# Shaping a minibinder against a DUF4884 domain

A tyrosine on one strand of the target meets two parts of the binder at once: hydrophobic side chains from a strand lie against it, while an asparagine from a helix hydrogen-bonds to it. The target is a DUF4884 domain-containing protein from Gammaproteobacteria, possibly a single domain of it, and the binder is a 75-residue miniprotein. Every verdict on binding comes from a predicted score, and the structures too are computed, not measured.

Target sequence: MKNSLFYCLTLVLLIGCQPFEKDGYIFIKNQTDYPITDLKVTYISAQKTYSLGTLYPYSEYKYAINYERHNEDSIIFSYLDKNHKEINQEVATYAAKYDRKSYEIVIQ

Starting binder: NDEDDEPSVTLEAARYDPDDGKLEVEIRLRKGGDTTYLIIRFKARPDEVDDEDAAFARHAALIEANMAELLEGLQ

Computed backbone of the complex, before any changes:
Amino acid sequence: MKNSLFYCLTLVLLIGCQPFEKDGYIFIKNQTDYPITDLKVTYISAQKTYSLGTLYPYSEYKYAINYERHNEDSIIFSYLDKNHKEINQEVATYAAKYDRKSYEIVIQ
Amino acid sequence: NDEDDEPSVTLEAARYDPDDGKLEVEIRLRKGGDTTYLIIRFKARPDEVDDEDAAFARHAALIEANMAELLEGLQ
């Protein structure tokens, strides 16, 4: 049986006890009218990069920081702008599991 | 490494918030014992505020495209 996105999207309201806000997040908001592409989050000391794909116009991501794998690290966010130029932005100089801070990036 | 932790991208939940007119989808990314959650929020159009099914249908192709991109990035 094929996993169908529509089956998952038609599920009746599920009231979970799992709040999204507890794990420390990077909020990434695209406040432009163009797609932001090739989104990546890089953990510097770990030399580990996670690809987040495309963030569509006026959409937002809430990326859960992987504190379980990366107890303490610096985090860089990168993307391609509308001219396909790579933009790199330091999100967190020091992101640590013991305080689980969240961060915000607004692209406008 | 032939220990096949096949990377996976799974739609874990979808929620429609009528108060701010947003569709939220939670996507689980998994590779090699690492689990990451990404929540994507889309603004519903004004004519979709009271029609949850239309909001899902309008965004379904974008959600599928995002999940395919995410899976490709896990390779």

That tyrosine is target Y61. The binder's third strand runs alongside it, with Y37, I39 and R41 making backbone hydrogen bonds to target A64, K62 and E60. The binder's helix brings L62, N66, E69 and L70 against target Y56, Y61, T54 and L52, respectively. Salt bridges join binder D34 to target R69, and binder K22 and R41 to target E60. Edits always refer to the binder.

## 1. R15M+A60I+G73Y

The mutant R15M+A60I+G73Y is far inferior to the starting design by the score. Beforehand, R15 on the first strand and A60 on the helix have no stable target contact, and helix residue G73 only grazes target S51. A tyrosine in place of glycine might crowd that spot, but the mutant cannot be placed reliably on the target, so the cause stays open.

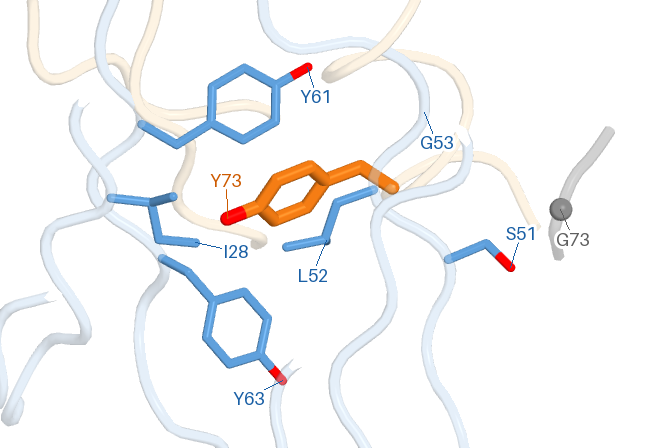
G73Y overlaid on the earlier pose near target S51, L52 and Y63, with the old side chain gray, the new one orange and target residues blue. Throughout, dashed lines are the polar contacts of just the one model drawn; the discussion ignores those that don't recur across predictions.

## 2. F56W+E64M+E69L

Three helix edits, F56W+E64M+E69L, come out behind in the prediction. Positions 56 and 64 make no lasting target contact in either form. E69 hydrogen-bonds to both the backbone and side chain of target T54, which a leucine side chain cannot do. That loss is a plausible cause, although the binder also shifts and K22 loses its salt bridge.

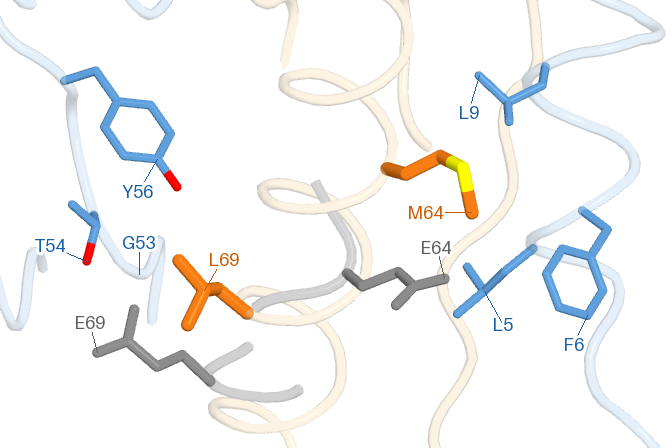
E69L and E64M, with target L5, F6, L9, G53, T54 and Y56.

## 3. K22M

K22M, on the second strand, is expected to help, and this mutant becomes the best design so far. The lysine's salt bridge with target E60 gives way to methionine packing against the same residue. Since binder R41 also pairs with that glutamate, a second positive charge may be worth less than a flexible, nonpolar neighbor.

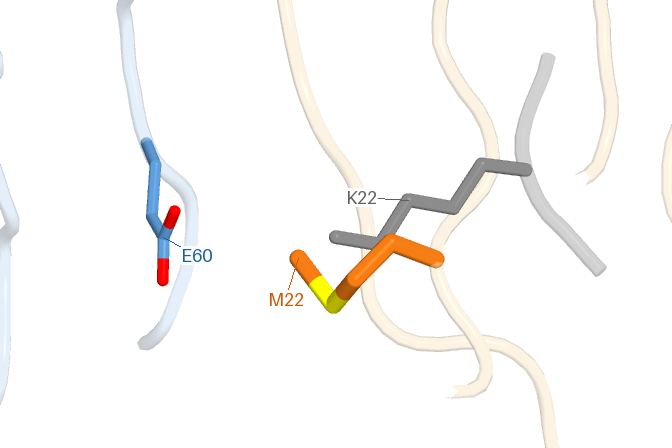
K22M beside target E60.

## 4. L11I+Y37P+I40M

By the score, L11I+Y37P+I40M is inferior to the best design so far. Position 11, on the first strand, stays out of the interface, and M40 rests on target Y61 as isoleucine does. P37, however, loses the backbone hydrogen bond to target A64. Proline has no amide hydrogen and fits strands poorly, so it probably frays the pairing here. The binder moves, and E69 loses its bond to the backbone of target T54.

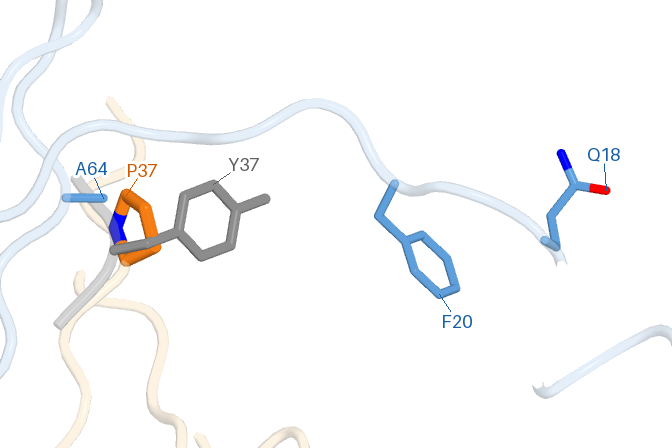
Y37P with target Q18, F20 and A64.

## 5. F56N

The helix edit F56N is expected to hurt. The phenylalanine has no consistent target contact, and the asparagine merely brushes target L9. Yet the pose changes: binder R15 meets target V12, while binder N66 stops packing against target Y56. The effect may be indirect, since asparagine is smaller and less suited to a helix.

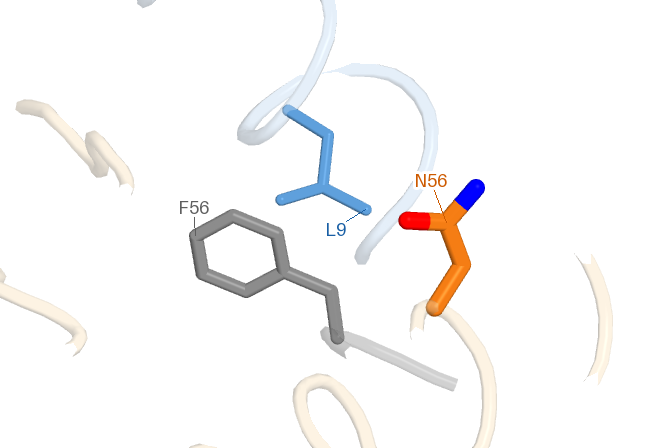
F56N near target L9, with the old binder overlaid on the new pose.

## 6. D34Q

With D34Q, the binder falls far behind in the prediction. In the best design so far, this third-strand aspartate forms salt bridges with target K48 and R69. The longer, neutral glutamine makes only glancing contact with target Y50, N66 and R69, and the binder shifts. Because the edit stands alone, it strongly suggests that this basic patch favors a negative charge.

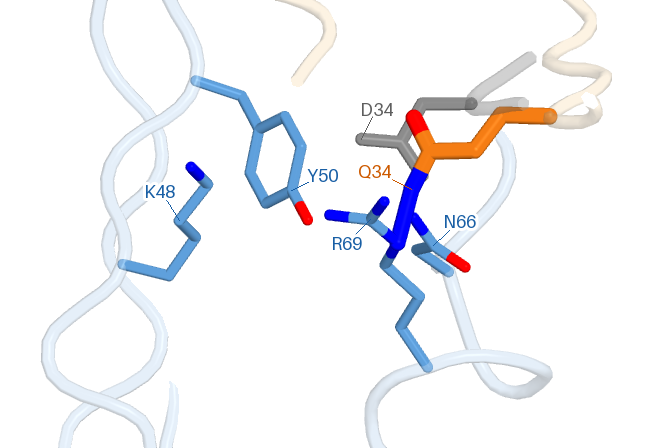
D34Q among target K48, Y50, N66 and R69.

## 7. Y37L+L38M+I39Q

Y37L+L38M+I39Q, three consecutive edits on the third strand, is inferior by the score. L37 loses the backbone bond to target A64. M38 keeps contact with target Y61 but trades target Y63 for L52, while Q39 preserves both the backbone bond and the packing with target K62. The contacts point toward positions 37 and 38 without separating them.

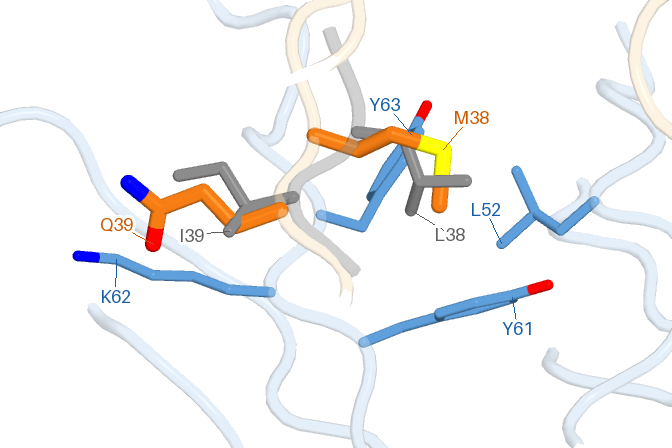
I39Q and L38M with target L52, Y61, K62 and Y63.

## 8. A60Y+E64D+E69S

The helix mutant A60Y+E64D+E69S comes out about level and is not kept. Binder positions 60 and 64 remain without a stable target partner. S69 still packs against target T54 and bonds to its backbone, though it gives up the side-chain bond and the contact with target G53. A small polar residue appears able to do much of the glutamate's job.

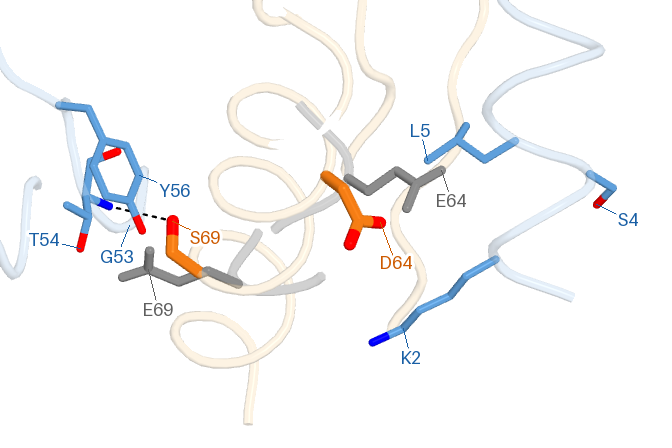
E69S and E64D with target K2, S4, L5, G53, T54 and Y56.

## 9. Y37I

Y37I comes out ahead in the prediction and joins K22M in the best design so far. Isoleucine retains the backbone bond to target A64 and, as the pose adjusts, adds packing against that alanine. Its beta-branched side chain favors an extended strand, which may explain why the pairing survives here and not in the mutants carrying leucine or proline at 37.

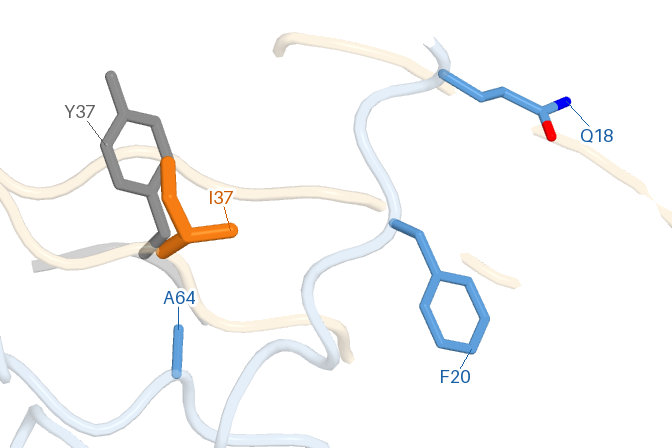
Y37I with target Q18, F20 and A64.

## 10. I40H+R41H+E69Q

Together, I40H+R41H+E69Q are expected to hurt greatly. H41 keeps its backbone bond to target E60 but loses the salt bridge and packing, and in the shifted pose M22 leaves that glutamate too. H40 sets a polar ring against target L55, Y56 and Y61, while Q69 retains both hydrogen bonds to target T54. Losing the side-chain contacts around target E60 is a likely contributor, though no edit is isolated.

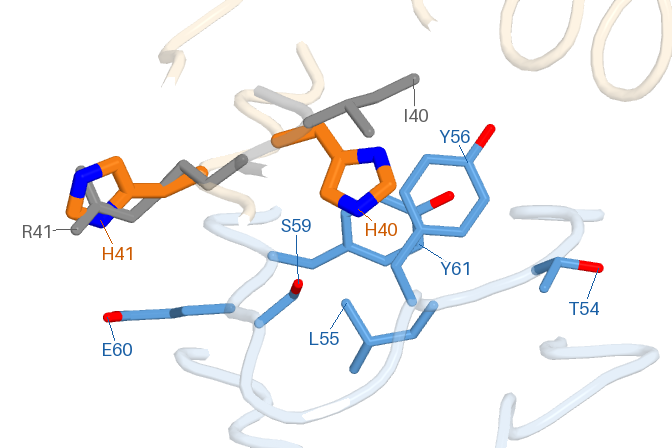
I40H and R41H near target L55, Y56, E60 and Y61, with the old binder overlaid on the new pose.

## 11. L29M+I37K+K43R

L29M+I37K+K43R is superior by the score, and all three edits are carried forward. K37 keeps the backbone bond and packing with target A64 and, with the binder repositioned, reaches further to form a salt bridge with target D23 and a hydrogen bond with target Y25. M29 on the second strand grazes target S51 just as leucine does, and loop residue R43 lightly touches target Y58. The lysine's long, charged side chain offers the most visible explanation, but the credit may be shared.

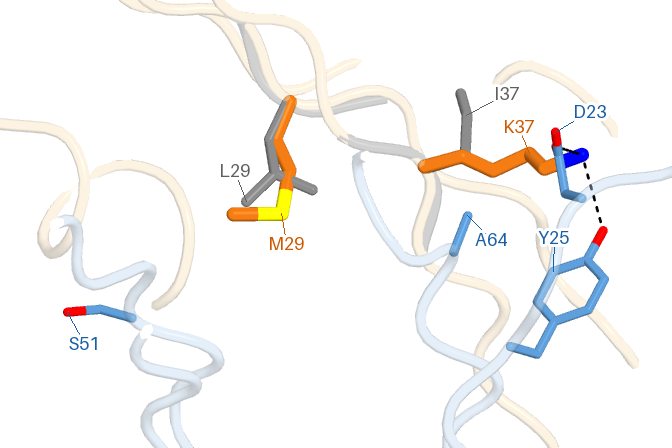
I37K and L29M with target D23, Y25, S51 and A64.

## 12. M22H+N66H+E69N

The prediction puts M22H+N66H+E69N far behind. The helix contacts look reasonable: H66 packs against target Y56 and Y61 and hydrogen-bonds to the latter, and N69 holds both bonds to target T54. H22, though, loses contact with target E60, and D34 loses a hydrogen bond to target Y50. These losses may outweigh anything the helix gains.

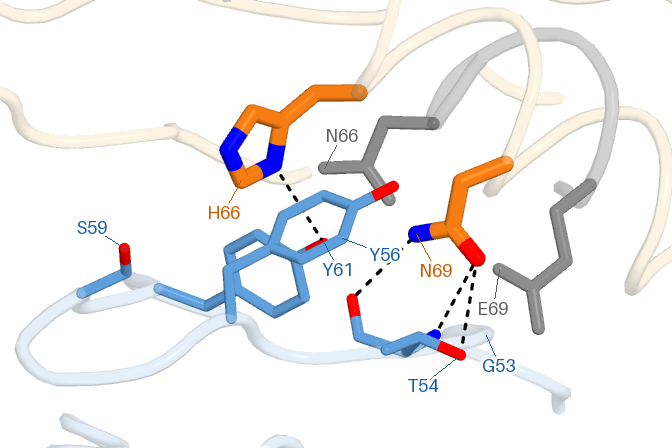
E69N and N66H with target G53, T54, Y56, S59 and Y61.

## 13. N66L

N66L leaves the score essentially unchanged, so asparagine stays. On the helix, N66 lies against target Y56, whereas leucine only skims target G53, T54 and Y61. The asparagine's contact seems either to contribute little or to be offset by these light touches.

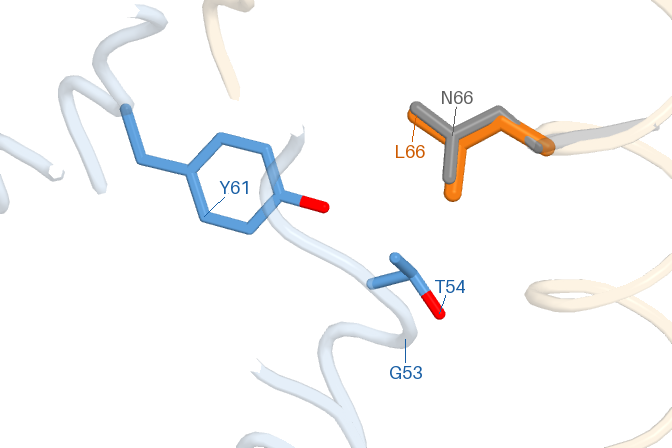
N66L near target G53, T54 and Y61, with the old binder overlaid on the new pose.

## 14. I39V+I40P+N66L

I39V+I40P+N66L is expected neither to help nor to hurt, and is not adopted. V39, beta-branched like isoleucine, maintains the backbone bond and packing with target K62. P40 still rests on target Y61, L66 makes only faint contacts, and L38 gains target L52. Proline may be tolerated at 40 because this residue, unlike 37, makes no backbone bond to the target.

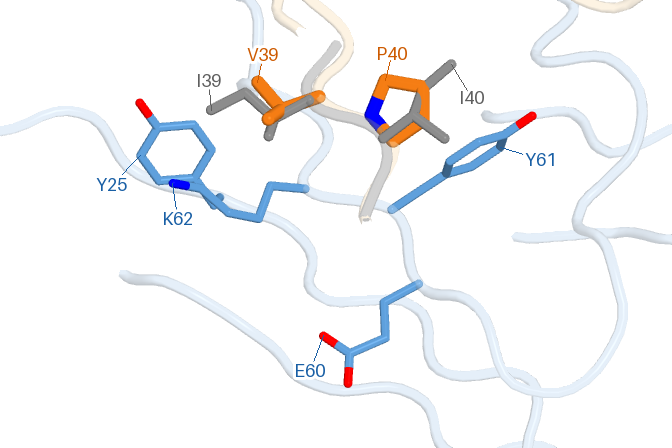
I39V and I40P with target Y25, E60, Y61 and K62.

## 15. L70A

The single edit L70A is far inferior by the score. This helix leucine packs against target L52, and alanine is too short to reach. Binder L38 picks up that contact and E24 gains a salt bridge with target K62, but D34, K37 and E69 lose interactions with target Y50, D23 and G53, respectively. The leucine pair appears to be a hydrophobic anchor that helps seat the wider interface.

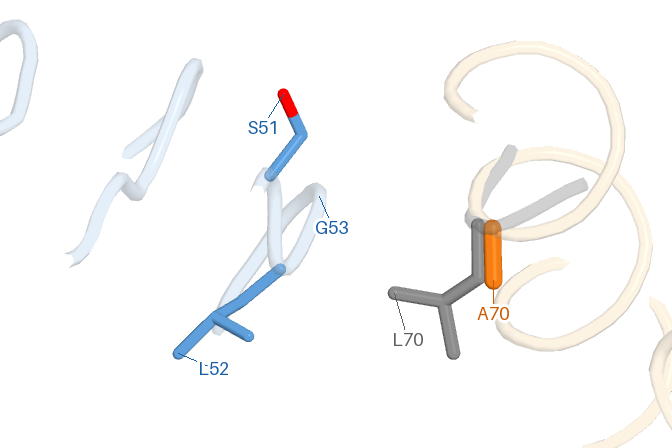
L70A beside target S51, L52 and G53.

## 16. Y16I+E26Y+T35I

Y16I+E26Y+T35I, one edit on each strand, comes out ahead in the prediction and becomes the best design so far. The contacts do not explain why. Positions 16 and 26 have no persistent target partner, and position 35 only brushes target N66 before and after. Binder K37 even loses its contacts with target Y25, and R41 its packing against target K62. All three new residues suit strands, so a steadier binder sheet is one possibility.

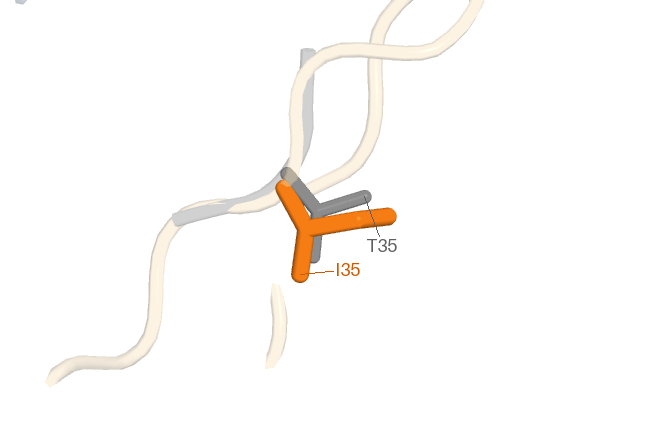
T35I, with no target residue near enough to be drawn.

## 17. L38R

L38R is expected to hurt severely. From the third strand, leucine lies against target Y61 and Y63; with arginine, no trustworthy arrangement of the complex emerges. A long, charged side chain is probably hard to bury on this aromatic patch, where it would have to shed its water.

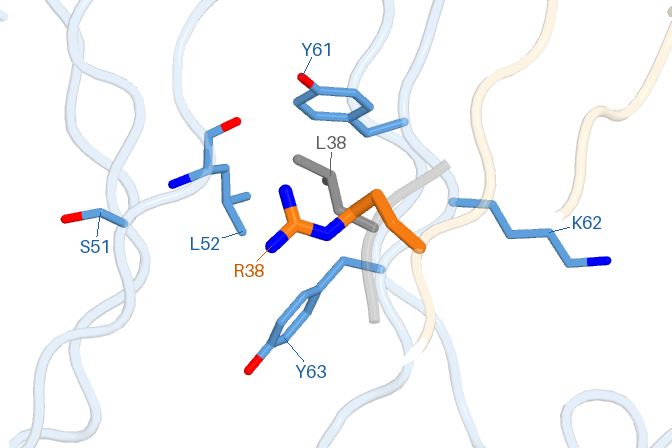
L38R with target S51, L52, Y61, K62 and Y63.

## 18. N66L

On the updated design, N66L is about even by the score and is set aside. Here the asparagine both packs against target Y56 and hydrogen-bonds to target Y61. Leucine keeps the packing but cannot make the bond, while R41 regains contact with target K62. That hydrogen bond therefore looks dispensable.

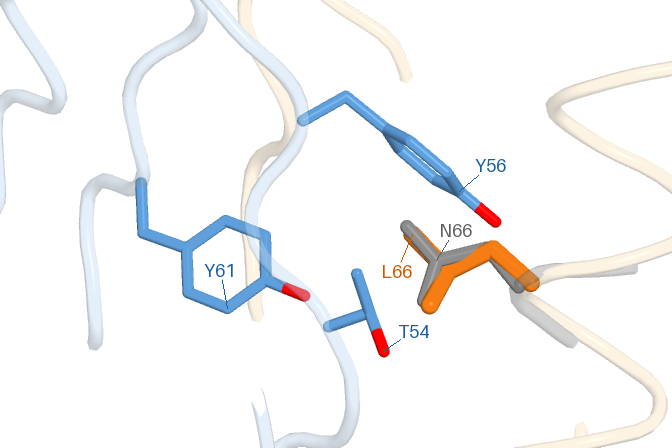
N66L with target T54, Y56 and Y61.

## 19. I39E+I40L+F42N

The third-strand mutant I39E+I40L+F42N roughly ties in the prediction and is not carried forward. E39 adds a salt bridge to the existing contacts with target K62, L40 stays on target Y61, and N42 hydrogen-bonds to target S59, which phenylalanine only grazes. Elsewhere, E69 gains a bond to target Y56, binder N66 leaves that ring, and D34 loses its bonds to target Y50 and N66. Gains and losses may simply cancel.

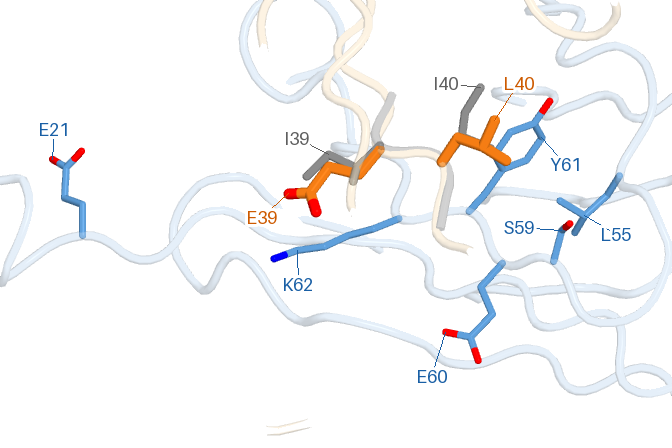
I39E and I40L with target E21, L55, S59, E60, Y61 and K62.

## The resulting design

The best design overall is mutant 16, which differs from the start by Y16I+K22M+E26Y+L29M+T35I+Y37K+K43R. It is far superior to the starting design by the score, and its interface is predicted with confidence.

Final binder: NDEDDEPSVTLEAARIDPDDGMLEVYIRMRKGGDITKLIIRFRARPDEVDDEDAAFARHAALIEANMAELLEGLQ

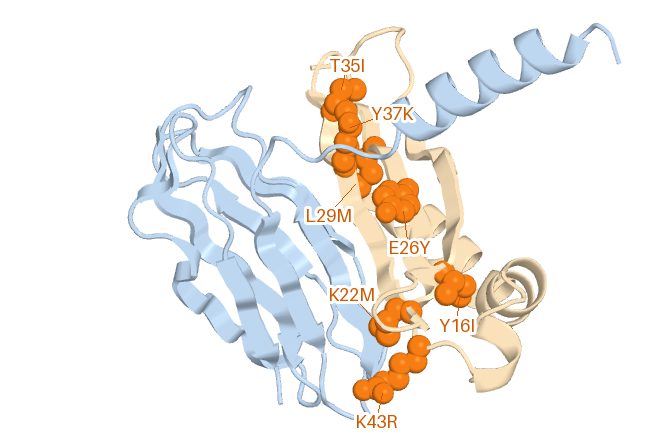
The whole final complex, with the target pale blue, the binder pale orange and the side chains that differ from the start as orange spheres.

## What this target wants

The predictions favor a binder strand that pairs through positions 37, 39 and 41 with target A64, K62 and E60. At 37, isoleucine is preferred to tyrosine, and lysine belongs to a combination that does better still. Hydrophobic packing accompanies the pairing: leucine at 38 covers target Y61 and Y63, and leucine at 70 reaches target L52.

Around this center, the predictions favor aspartate at 34 facing target R69 and methionine at 22 against target E60. Arginine at 41, also facing target E60, and a hydrogen-bonding side chain at 69, facing target T54, look useful too, although that evidence comes from combined edits. There is more freedom at 39 (valine or glutamate), 40 (leucine or proline) and 66 (leucine), where the alternatives appear in mutants with no clear predicted change.

The clearest things to avoid are neutralizing position 34, putting arginine at 38 and shortening 70 to alanine. Asparagine at 56 is also expected to hurt, while proline at 37 and histidine at 22, 40 or 41 occur only in combinations that fall behind. Overall, the predictions favor keeping the strand pairing, the two leucines and the flanking salt bridges intact together.